# Fitting a minibinder to a DUF3870 protein

A glutamine on one of the target's helices sat at the heart of this binding site. In the starting model, tyrosine and arginine side chains from the binder converged on its amide, and a phenylalanine lay against it. The target was a DUF3870 domain-containing protein from Bacillaceae, and the binder was a helical miniprotein of 83 residues. All structures and binding outcomes described here came from computational prediction, not from experiment.

Target sequence: MVSNNTILTTGFAQLPKGTTQYEKYQSLAVVLVINVETEVIEDVEFTFIADLTNYYLTSLVRGYDLKQGINPLIEILRSRVLIPSQGAVIQSIKSAWDRYKESKTLAYAL

Starting binder: SNLSAAEKKARKKRLIAALKAALATVKASESVEVFFELYDEITDSPDYEAFMEGDEDDATTRFFRLMNRFRDLKFAIQARQAQ

Here is the predicted structure of the unmutated complex.
């Protein structure tokens, strides 16, 4: 169960051609559950075929405090995720981050 | 990366221009295949690495905003073709 103060956002990236994942899905998706009060990522899911890959990525991202900005998380991903799809992982996270920032900007304007 | 600030700025400017052109091309063609071709050109560009660092400048924000619009266009084309 997610808390009442959360929102769900998604990010997408195109996978590298020639990977098994690309042949099946073409895109990588990430889903973030963000607590809007604390700005902590309470939960995350990636759409890789391998459960181990998704589990490891979740372990790096879950609990991250977005009040720090996205840059420390990107650096963790760059240093710890040594796979051909690293760029897609980073891009999907930046995609979701931009959608989150956009939604907050609109909320402040209203 | 040890690129100078001026070189990073130039790389970002070039790739943003390429992405805007790609978006316009896919809008005109309504083609998911053209989207994949142009998406690959953007992400395979040497200039793309300037955006994968941790910088939170205006160019980086604009680039990922445009990337989201580009993917949204592809999803919209796919949804129309599935009807």
């Amino acid at each position: 169960m997610v808390s009442n103060n959360t929102i769900l956002t998604t990010g997408f990236a195109q996978l590298p051609k020639g990977t098994t994942q690309y042949e099946k899905y073409q895109s990588l998706a990430v889903v973030l559950v963000i607590n809007v009060e604390t700005e902590v990522i309470e939960d995350v899911e990636f759409t890789f075929i391998a459960d181990l890959t998704n589990y490891y990525l979740t372990s790096l991202v879950r609990g991250y405090d977005l009040k720090q900005g996205i840059n420390p998380l990107i650096e963790i991903l760059r240093s710890r995720v040594l796979i051909p799809s690293q760029g897609a992982v980073i891009q999907s996270i930046k995609s979701a981050w931009d959608r989150y920032k956009e939604s907050k900007t609109l909320a402040y304007a209203l | 990366s040890n690129l100078s600030a001026a070189e990073k700025k130039a790389r970002k400017k070039r790739l943003i221009a390429a992405l805007k052109a790609a978006l316009a091309t896919v809008k005109a063609s309504e083609s998911v295949e053209v989207f994949f071709e142009l998406y690959d050109e953007i992400t395979d560009s040497p200039d793309y690495e300037a955006f994968m660092e941790g910088d939170e400048d205006d160019a980086t924000t604009r680039f990922f905003r445009l990337m989201n619009r580009f993917r949204d266009l592809k999803f919209a084309i796919q949804a129309r073709q599935a009807q």

That glutamine was the target's Gln91, followed along the helical surface by Lys94, Ser95, Asp98, Arg99 and Glu102. Nearby strands presented Phe12, Ala13, Gln14 and Ser27. The binder's helix 2 faced Gln14 and Lys17, helix 3 and the following loop lay near Arg78 and Asn71, and helix 4 spanned the surface from Glu102 to Phe12.

A script chose the changes. Each design was built on and compared with the template, meaning the best design so far, which at first was the starting binder.

## Around the rim of the interface

Changing the binder's Phe36 to Gln, in helix 2, was predicted to be deleterious. The phenyl ring had rested against the target's Gln14, and with glutamine the binder could not be placed reliably. A flexible amide may have been a poor substitute for a broad, flat surface.

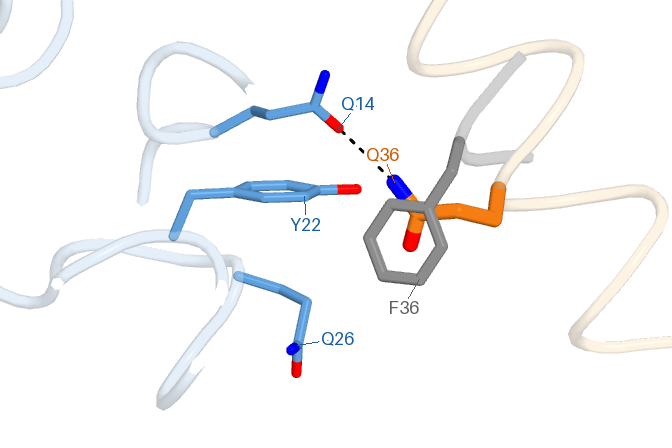
Phe36 to Gln, with the old side chain in gray, the new one in orange, and target residues Gln14, Tyr22 and Gln26 in blue. Dashes in these pictures mark polar contacts in a single prediction; the description keeps to bonds found in a majority of the models.

The calculation strongly disfavored Glu53 to Gln, in the binder's loop. Glu53 had hydrogen-bonded to the target's Lys94 through its backbone, which glutamine shares, so that contact did not explain the result. Losing a negative charge near the target's Arg78 may have mattered, but the new complex was too uncertain to tell.

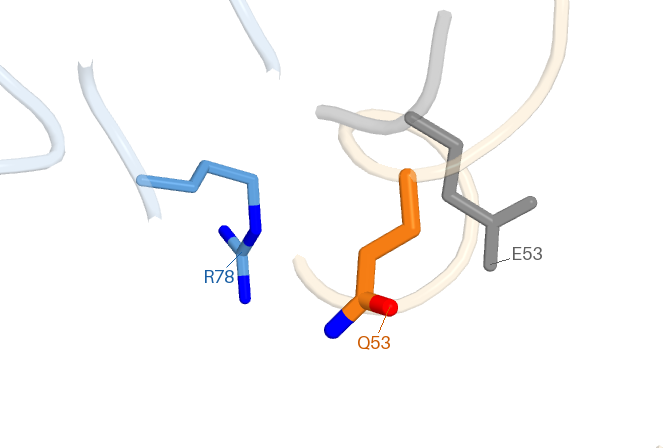
Glu53 to Gln, shown with the target's Arg78.

In helix 4 of the binder, Phe75 to Trp was predicted to be highly deleterious. Phe75 had met the target's Phe12 ring against ring, whereas the variant gave no dependable binding mode. The larger indole perhaps did not fit the same space.

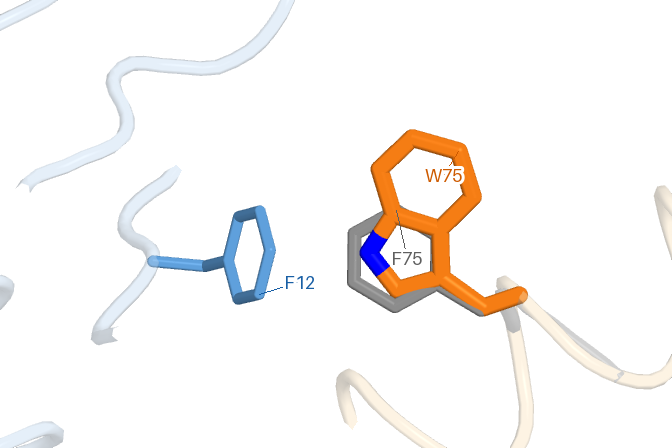
Phe75 to Trp, overlaid on the template's pose beside the target's Phe12.

Back in the binder's loop, Asp55 to His was disfavored. The aspartate had only grazed the target's Asn71, and the variant's placement was unreliable, so the contacts offered no clear explanation.

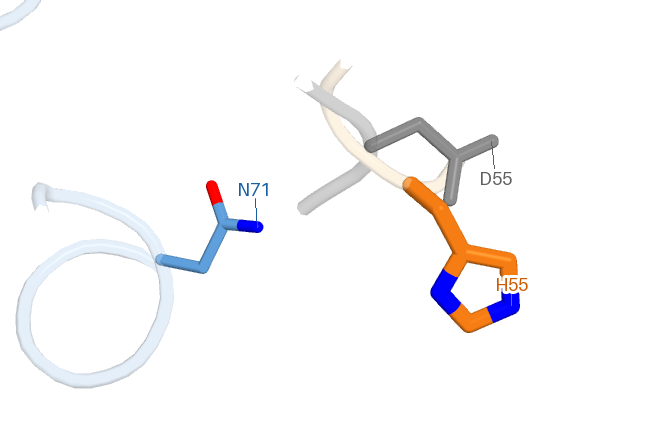
Asp55 to His, overlaid on the template's pose near the target's Asn71.

## Helix 4 and the charged patch

One design combined Met67 to Phe, Asn68 to Phe and Phe75 to Arg in the binder's helix 4, and the calculation strongly disfavored it. Met67 had only brushed the target's Gln91, but Asn68 had hydrogen-bonded to Ser95 and Asp98, and Phe75 had covered Phe12. No trustworthy complex emerged. A ring in a polar site and a charge in an aromatic one were both plausible causes, though no single change could be blamed.

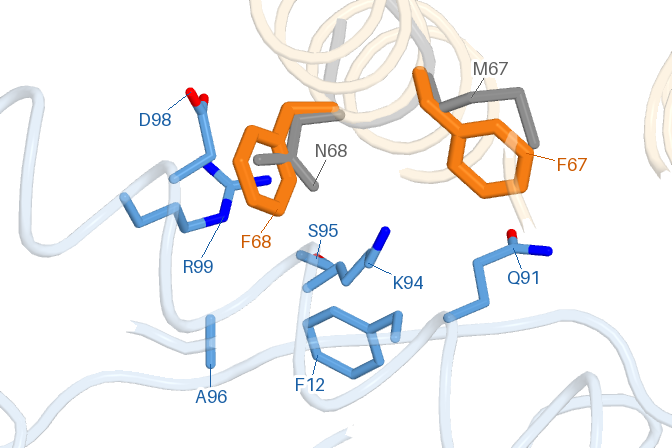
Asn68 to Phe and Met67 to Phe, overlaid on the template's pose among target residues including Gln91, Ser95, Asp98 and Arg99.

Arg65 to Ser, on the same binder helix, was predicted to be very deleterious. The arginine had stretched across the target's Asp98 and Glu102, forming a salt bridge with Asp98. Serine has neither that reach nor that charge, which may be why the binder's position became uncertain.

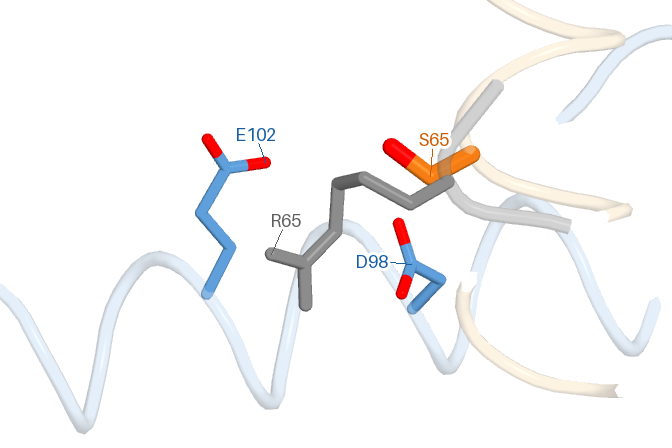
Arg65 to Ser, opposite the target's Asp98 and Glu102.

## The strand from Phe12 to Gln14

Phe35 to Trp, in the binder's helix 2, was predicted to be beneficial, and this design became the template. Phe35 had made no consistent contact, while the larger tryptophan reached the target's Gln14. The binder's Arg71 also traded its hydrogen bonds to Gln91 and the Phe12 backbone for bonding to Gln14, and the backbone of its Gly54 bonded to the target's Glu75. The gain could have come from the new packing, these rearrangements, or both.

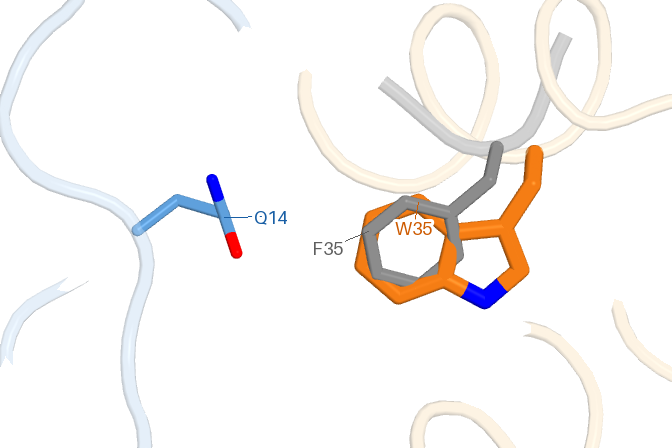
Phe35 to Trp, beside the target's Gln14.

The calculation strongly favored Arg71 to Trp, in the binder's helix 4. Arginine had leaned on the target's Phe12 and hydrogen-bonded to Gln14 and Ser27. Tryptophan instead lay across Phe12, Ala13, Gln14 and Ser27, suggesting that a rigid, flat ring suited this strand surface better than a flexible, charged chain.

The binder's Trp35 now hardly reached Gln14, and its Asn68 lost a hydrogen bond to Ser95 while keeping the one to that residue's backbone. The new template carried both Trp35 and Trp71.

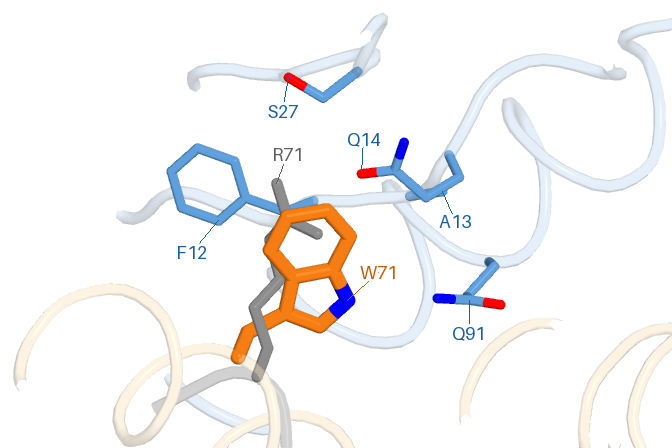
Arg71 to Trp, with the target's Phe12, Ala13, Gln14, Ser27 and Gln91.

Together, the binder changes Trp35 to Phe, Thr43 to Asp and Phe75 to Tyr were predicted to be highly deleterious. In helix 2, position 35 lost its faint contact with the target's Gln14, and position 43 stayed at the fringe of Gln91. Tyr75 still met Phe12. Elsewhere, the binder's Tyr48 settled against Gln91, while its Phe36 lost a contact that the template made with the target's Tyr25. These modest shifts did not readily explain so large a decline.

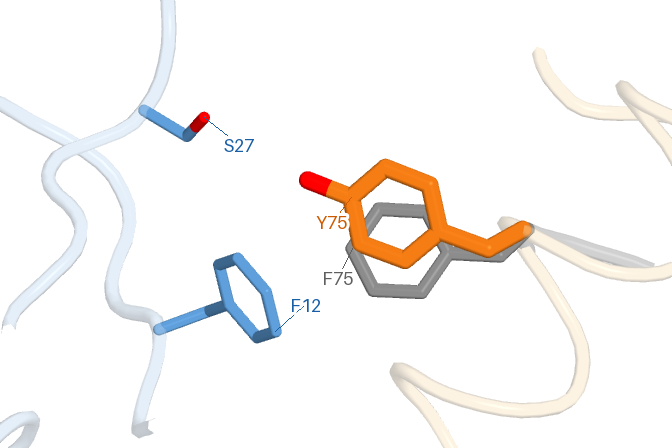
Phe75 to Tyr, beside the target's Phe12 and Ser27.

## Gln91 and its surroundings

Phe64 to Tyr, in the binder's helix 4, was strongly disfavored by the calculation. The ring stayed against the target's Gln91 and Lys94 and now also touched Ser95 and Asp98. However, the backbones of the binder's Phe51 and Glu53 lost their hydrogen bonds to Lys94, and Phe36 left the target's Tyr25. The added hydroxyl may have disturbed the arrangement around Lys94, costing more than its extra contact returned.

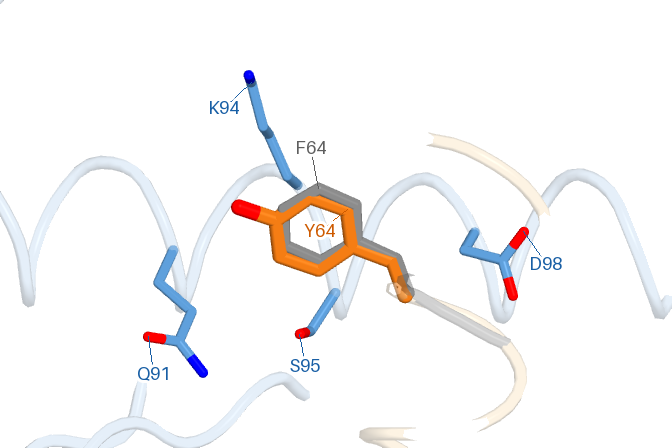
Phe64 to Tyr, among the target's Gln91, Lys94, Ser95 and Asp98.

In the binder's helix 2, Asp40 to Thr was predicted to be roughly neutral, and the template kept its aspartate. A salt bridge to the target's Lys17 gave way to a glancing contact. That ion pair apparently contributed little, as can happen when water competes for the charges.

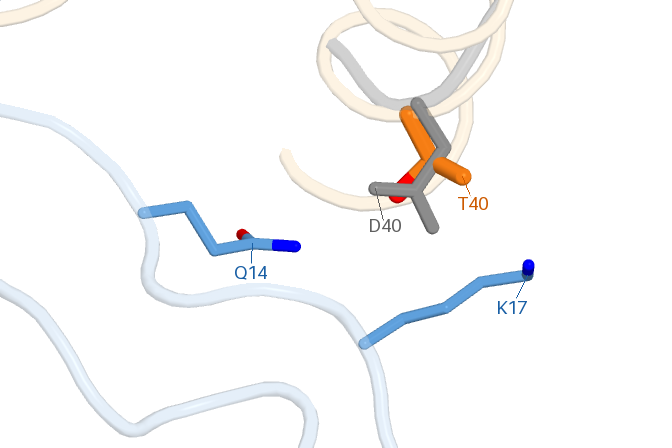
Asp40 to Thr, near the target's Gln14 and Lys17.

Changing the neighboring Tyr39 to Trp was predicted to be very deleterious. The tyrosine had linked the target's strand and helix by hydrogen-bonding to the Gln14 backbone and to Gln91. Tryptophan still touched and bonded to Gln14, but it did not reproduce that link, probably because an indole cannot stand in for a well-placed hydroxyl. The binder's Met67 and Asn68 gained contacts with Ser95, while its Phe36 lost Gln14 and Tyr25 and its Phe51 lost Lys94.

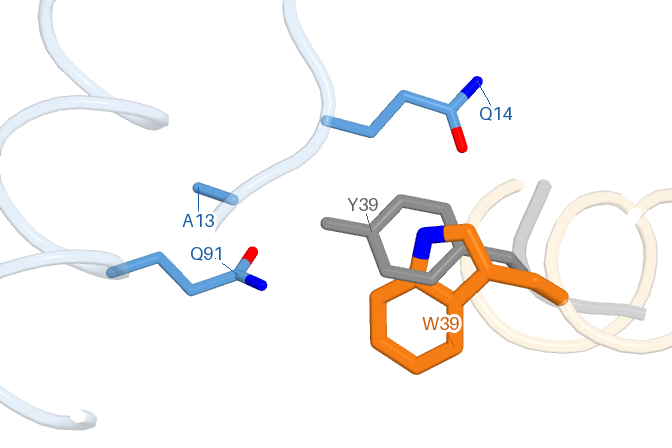
Tyr39 to Trp, with the target's Ala13, Gln14 and Gln91.

The calculation strongly disfavored a binder carrying Glu33 to Asp, Tyr39 to Glu and Asn68 to Asp. Position 33 made no lasting contact in either form. Glu39, like tryptophan before it, held the target's Gln14 but not Gln91. Asp68 formed a salt bridge with the target's Arg99, yet also sat close to the negative Asp98. Among other shifts, the binder's Phe64 came away from Gln91. The broken link and the charge repulsion may both have contributed.

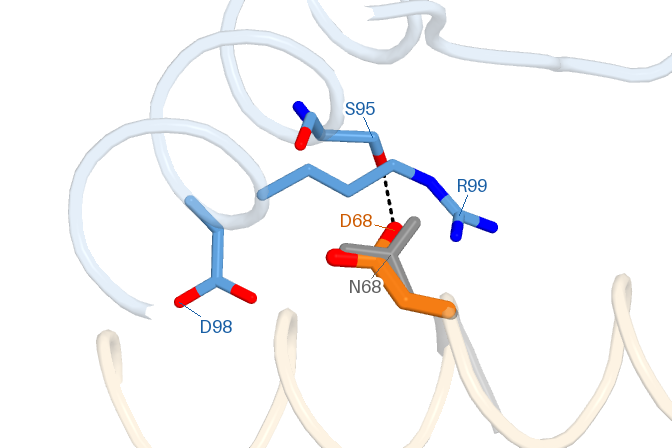
Asn68 to Asp, facing the target's Ser95, Asp98 and Arg99.

Met67 to Glu, in the binder's helix 4, was predicted to be highly deleterious. Methionine had made only light contact with the target's Gln91 and Ser95, yet the variant could not be positioned with confidence. One possible reason was the cost of partly burying a charge near the center of the interface.

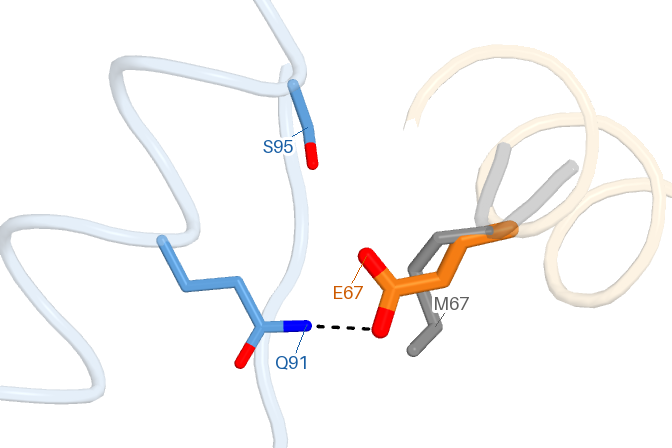
Met67 to Glu, near the target's Gln91 and Ser95.

## Facing Asp98 and Glu102

A design with Glu53 to Asp, Phe64 to Trp and Arg69 to Lys in the binder was strongly disfavored. Asp53 lost the backbone hydrogen bond to the target's Lys94, and Lys69 lost the salt bridge that Arg69 made with Glu102 in the template. Trp64 kept Gln91 and Lys94 and extended to Asp98, while the binder's Asn68 gained hydrogen bonds to Ser95 and Asp98. Each change preserved its chemical class, which pointed to size and geometry without singling out a position.

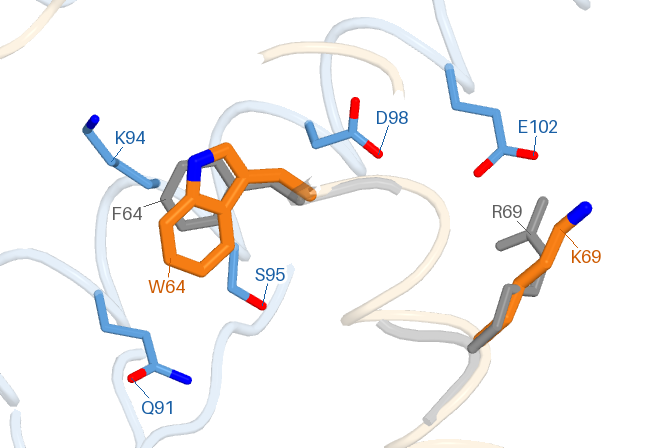
Phe64 to Trp and Arg69 to Lys, with the target's Gln91, Lys94, Ser95, Asp98 and Glu102.

Changing the binder's Arg65 to Asn was predicted to be deleterious. In this template the arginine formed salt bridges with the target's Asp98 and Glu102, which the short, neutral asparagine scarcely reached. The binder's Asn68 picked up a hydrogen bond to Asp98, but its Phe36 slipped off Gln14.

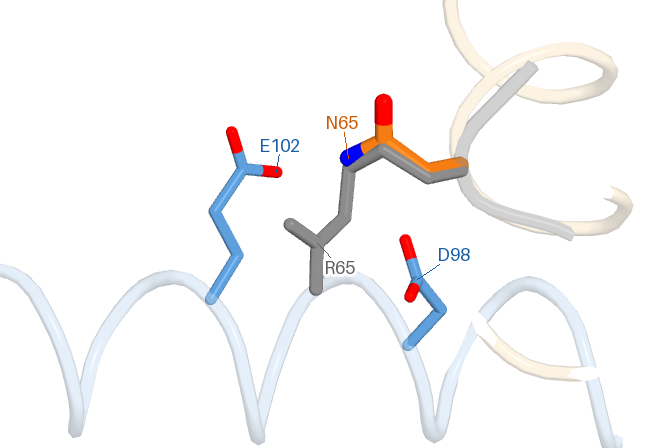
Arg65 to Asn, opposite the target's Asp98 and Glu102.

At the same position, Arg65 to Lys was strongly disfavored by the calculation. Lysine kept the positive charge but only skimmed the target's two acids, and the binder's Phe36 again left Gln14. Taken with serine and asparagine, this suggested that the site called for arginine's long reach and broad guanidinium group, and that charge alone was not enough.

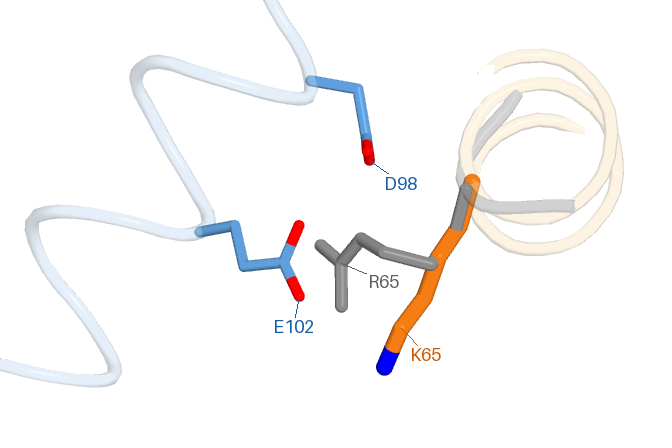
Arg65 to Lys, opposite the target's Asp98 and Glu102.

## Helix 3 and the adjoining loop

The binder changes Phe51 to Met, Gly54 to Pro and Glu56 to Asp were together predicted to be beneficial, and all three entered the template. Met51, in helix 3, retained the backbone hydrogen bond to the target's Lys94. Where Gly54 had made only fleeting contact, Pro54 nestled against Asn71, Ile74 and Glu75 and bonded to Asn71 through its backbone. Asp56 gave up the glutamate's contacts with the target's Gly69 and Ile70, stayed against Trp97, and formed a salt bridge with Lys101.

The binder's Met52 also gained contact with Gln91, and its Thr61 hydrogen-bonded to Lys101. Proline may have stiffened the loop while adding nonpolar surface, but none of these changes was tried alone.

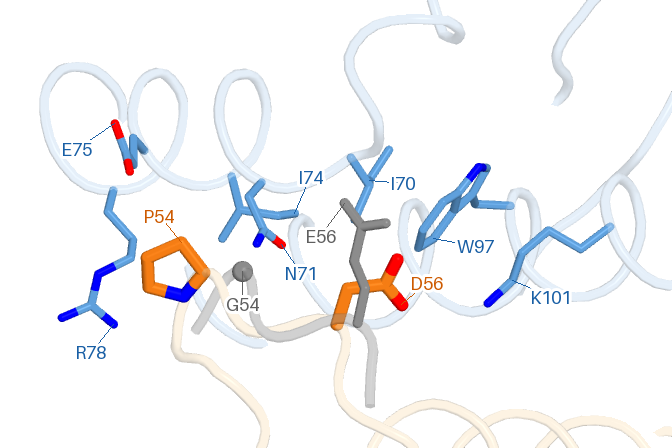
Glu56 to Asp and Gly54 to Pro, with target residues including Asn71, Ile74, Glu75, Trp97 and Lys101.

## The interface as a whole

That design was the best overall, and the calculation strongly favored it over the starting binder, with a confidently modelled interface. It carried Phe35 to Trp, Phe51 to Met, Gly54 to Pro, Glu56 to Asp and Arg71 to Trp.

Final binder: SNLSAAEKKARKKRLIAALKAALATVKASESVEVWFELYDEITDSPDYEAMMEPDDDDATTRFFRLMNRFWDLKFAIQARQAQ

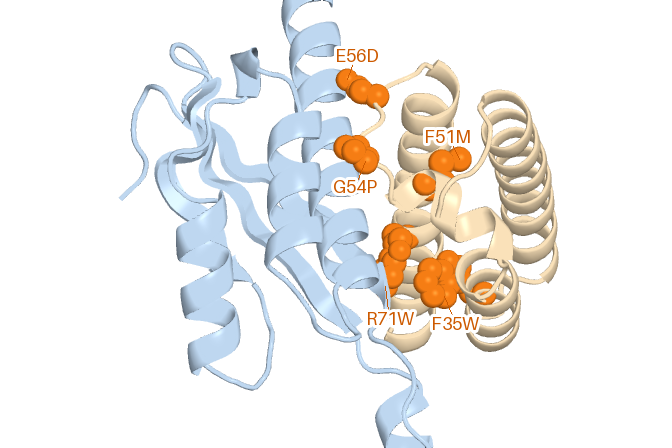
The whole final complex, with the target in pale blue, the binder in pale orange, and side chains that differ from the start as orange spheres.

Over the target's strand from Phe12 to Gln14, the predictions favored aromatic side chains on the binder: tryptophan at 71 above all, tryptophan at 35, and phenylalanine at 36 and 75. Around the target's Gln91, they favored a tyrosine at binder position 39 to link strand and helix, and a plain phenyl ring at 64 beside Lys94.

Opposite the target's Asp98 and Glu102, they favored arginine at binder position 65. The binder's hydrogen-bonding Asn68 and salt-bridging Arg69 also looked worth keeping, though they were only changed in combination. In and around the loop, the predictions favored retaining Glu53 and Asp55 and adopting Met51, Pro54 and Asp56 as a set. The salt bridge from the binder's Asp40 appeared dispensable.

The changes to avoid, according to the predictions, were larger rings at binder positions 39, 64 and 75, an acid at 67, and substitutes for Arg65, even lysine. The favored binder covered the strand with flat rings while preserving its hydrogen bonds to the target's Gln91 and Lys94.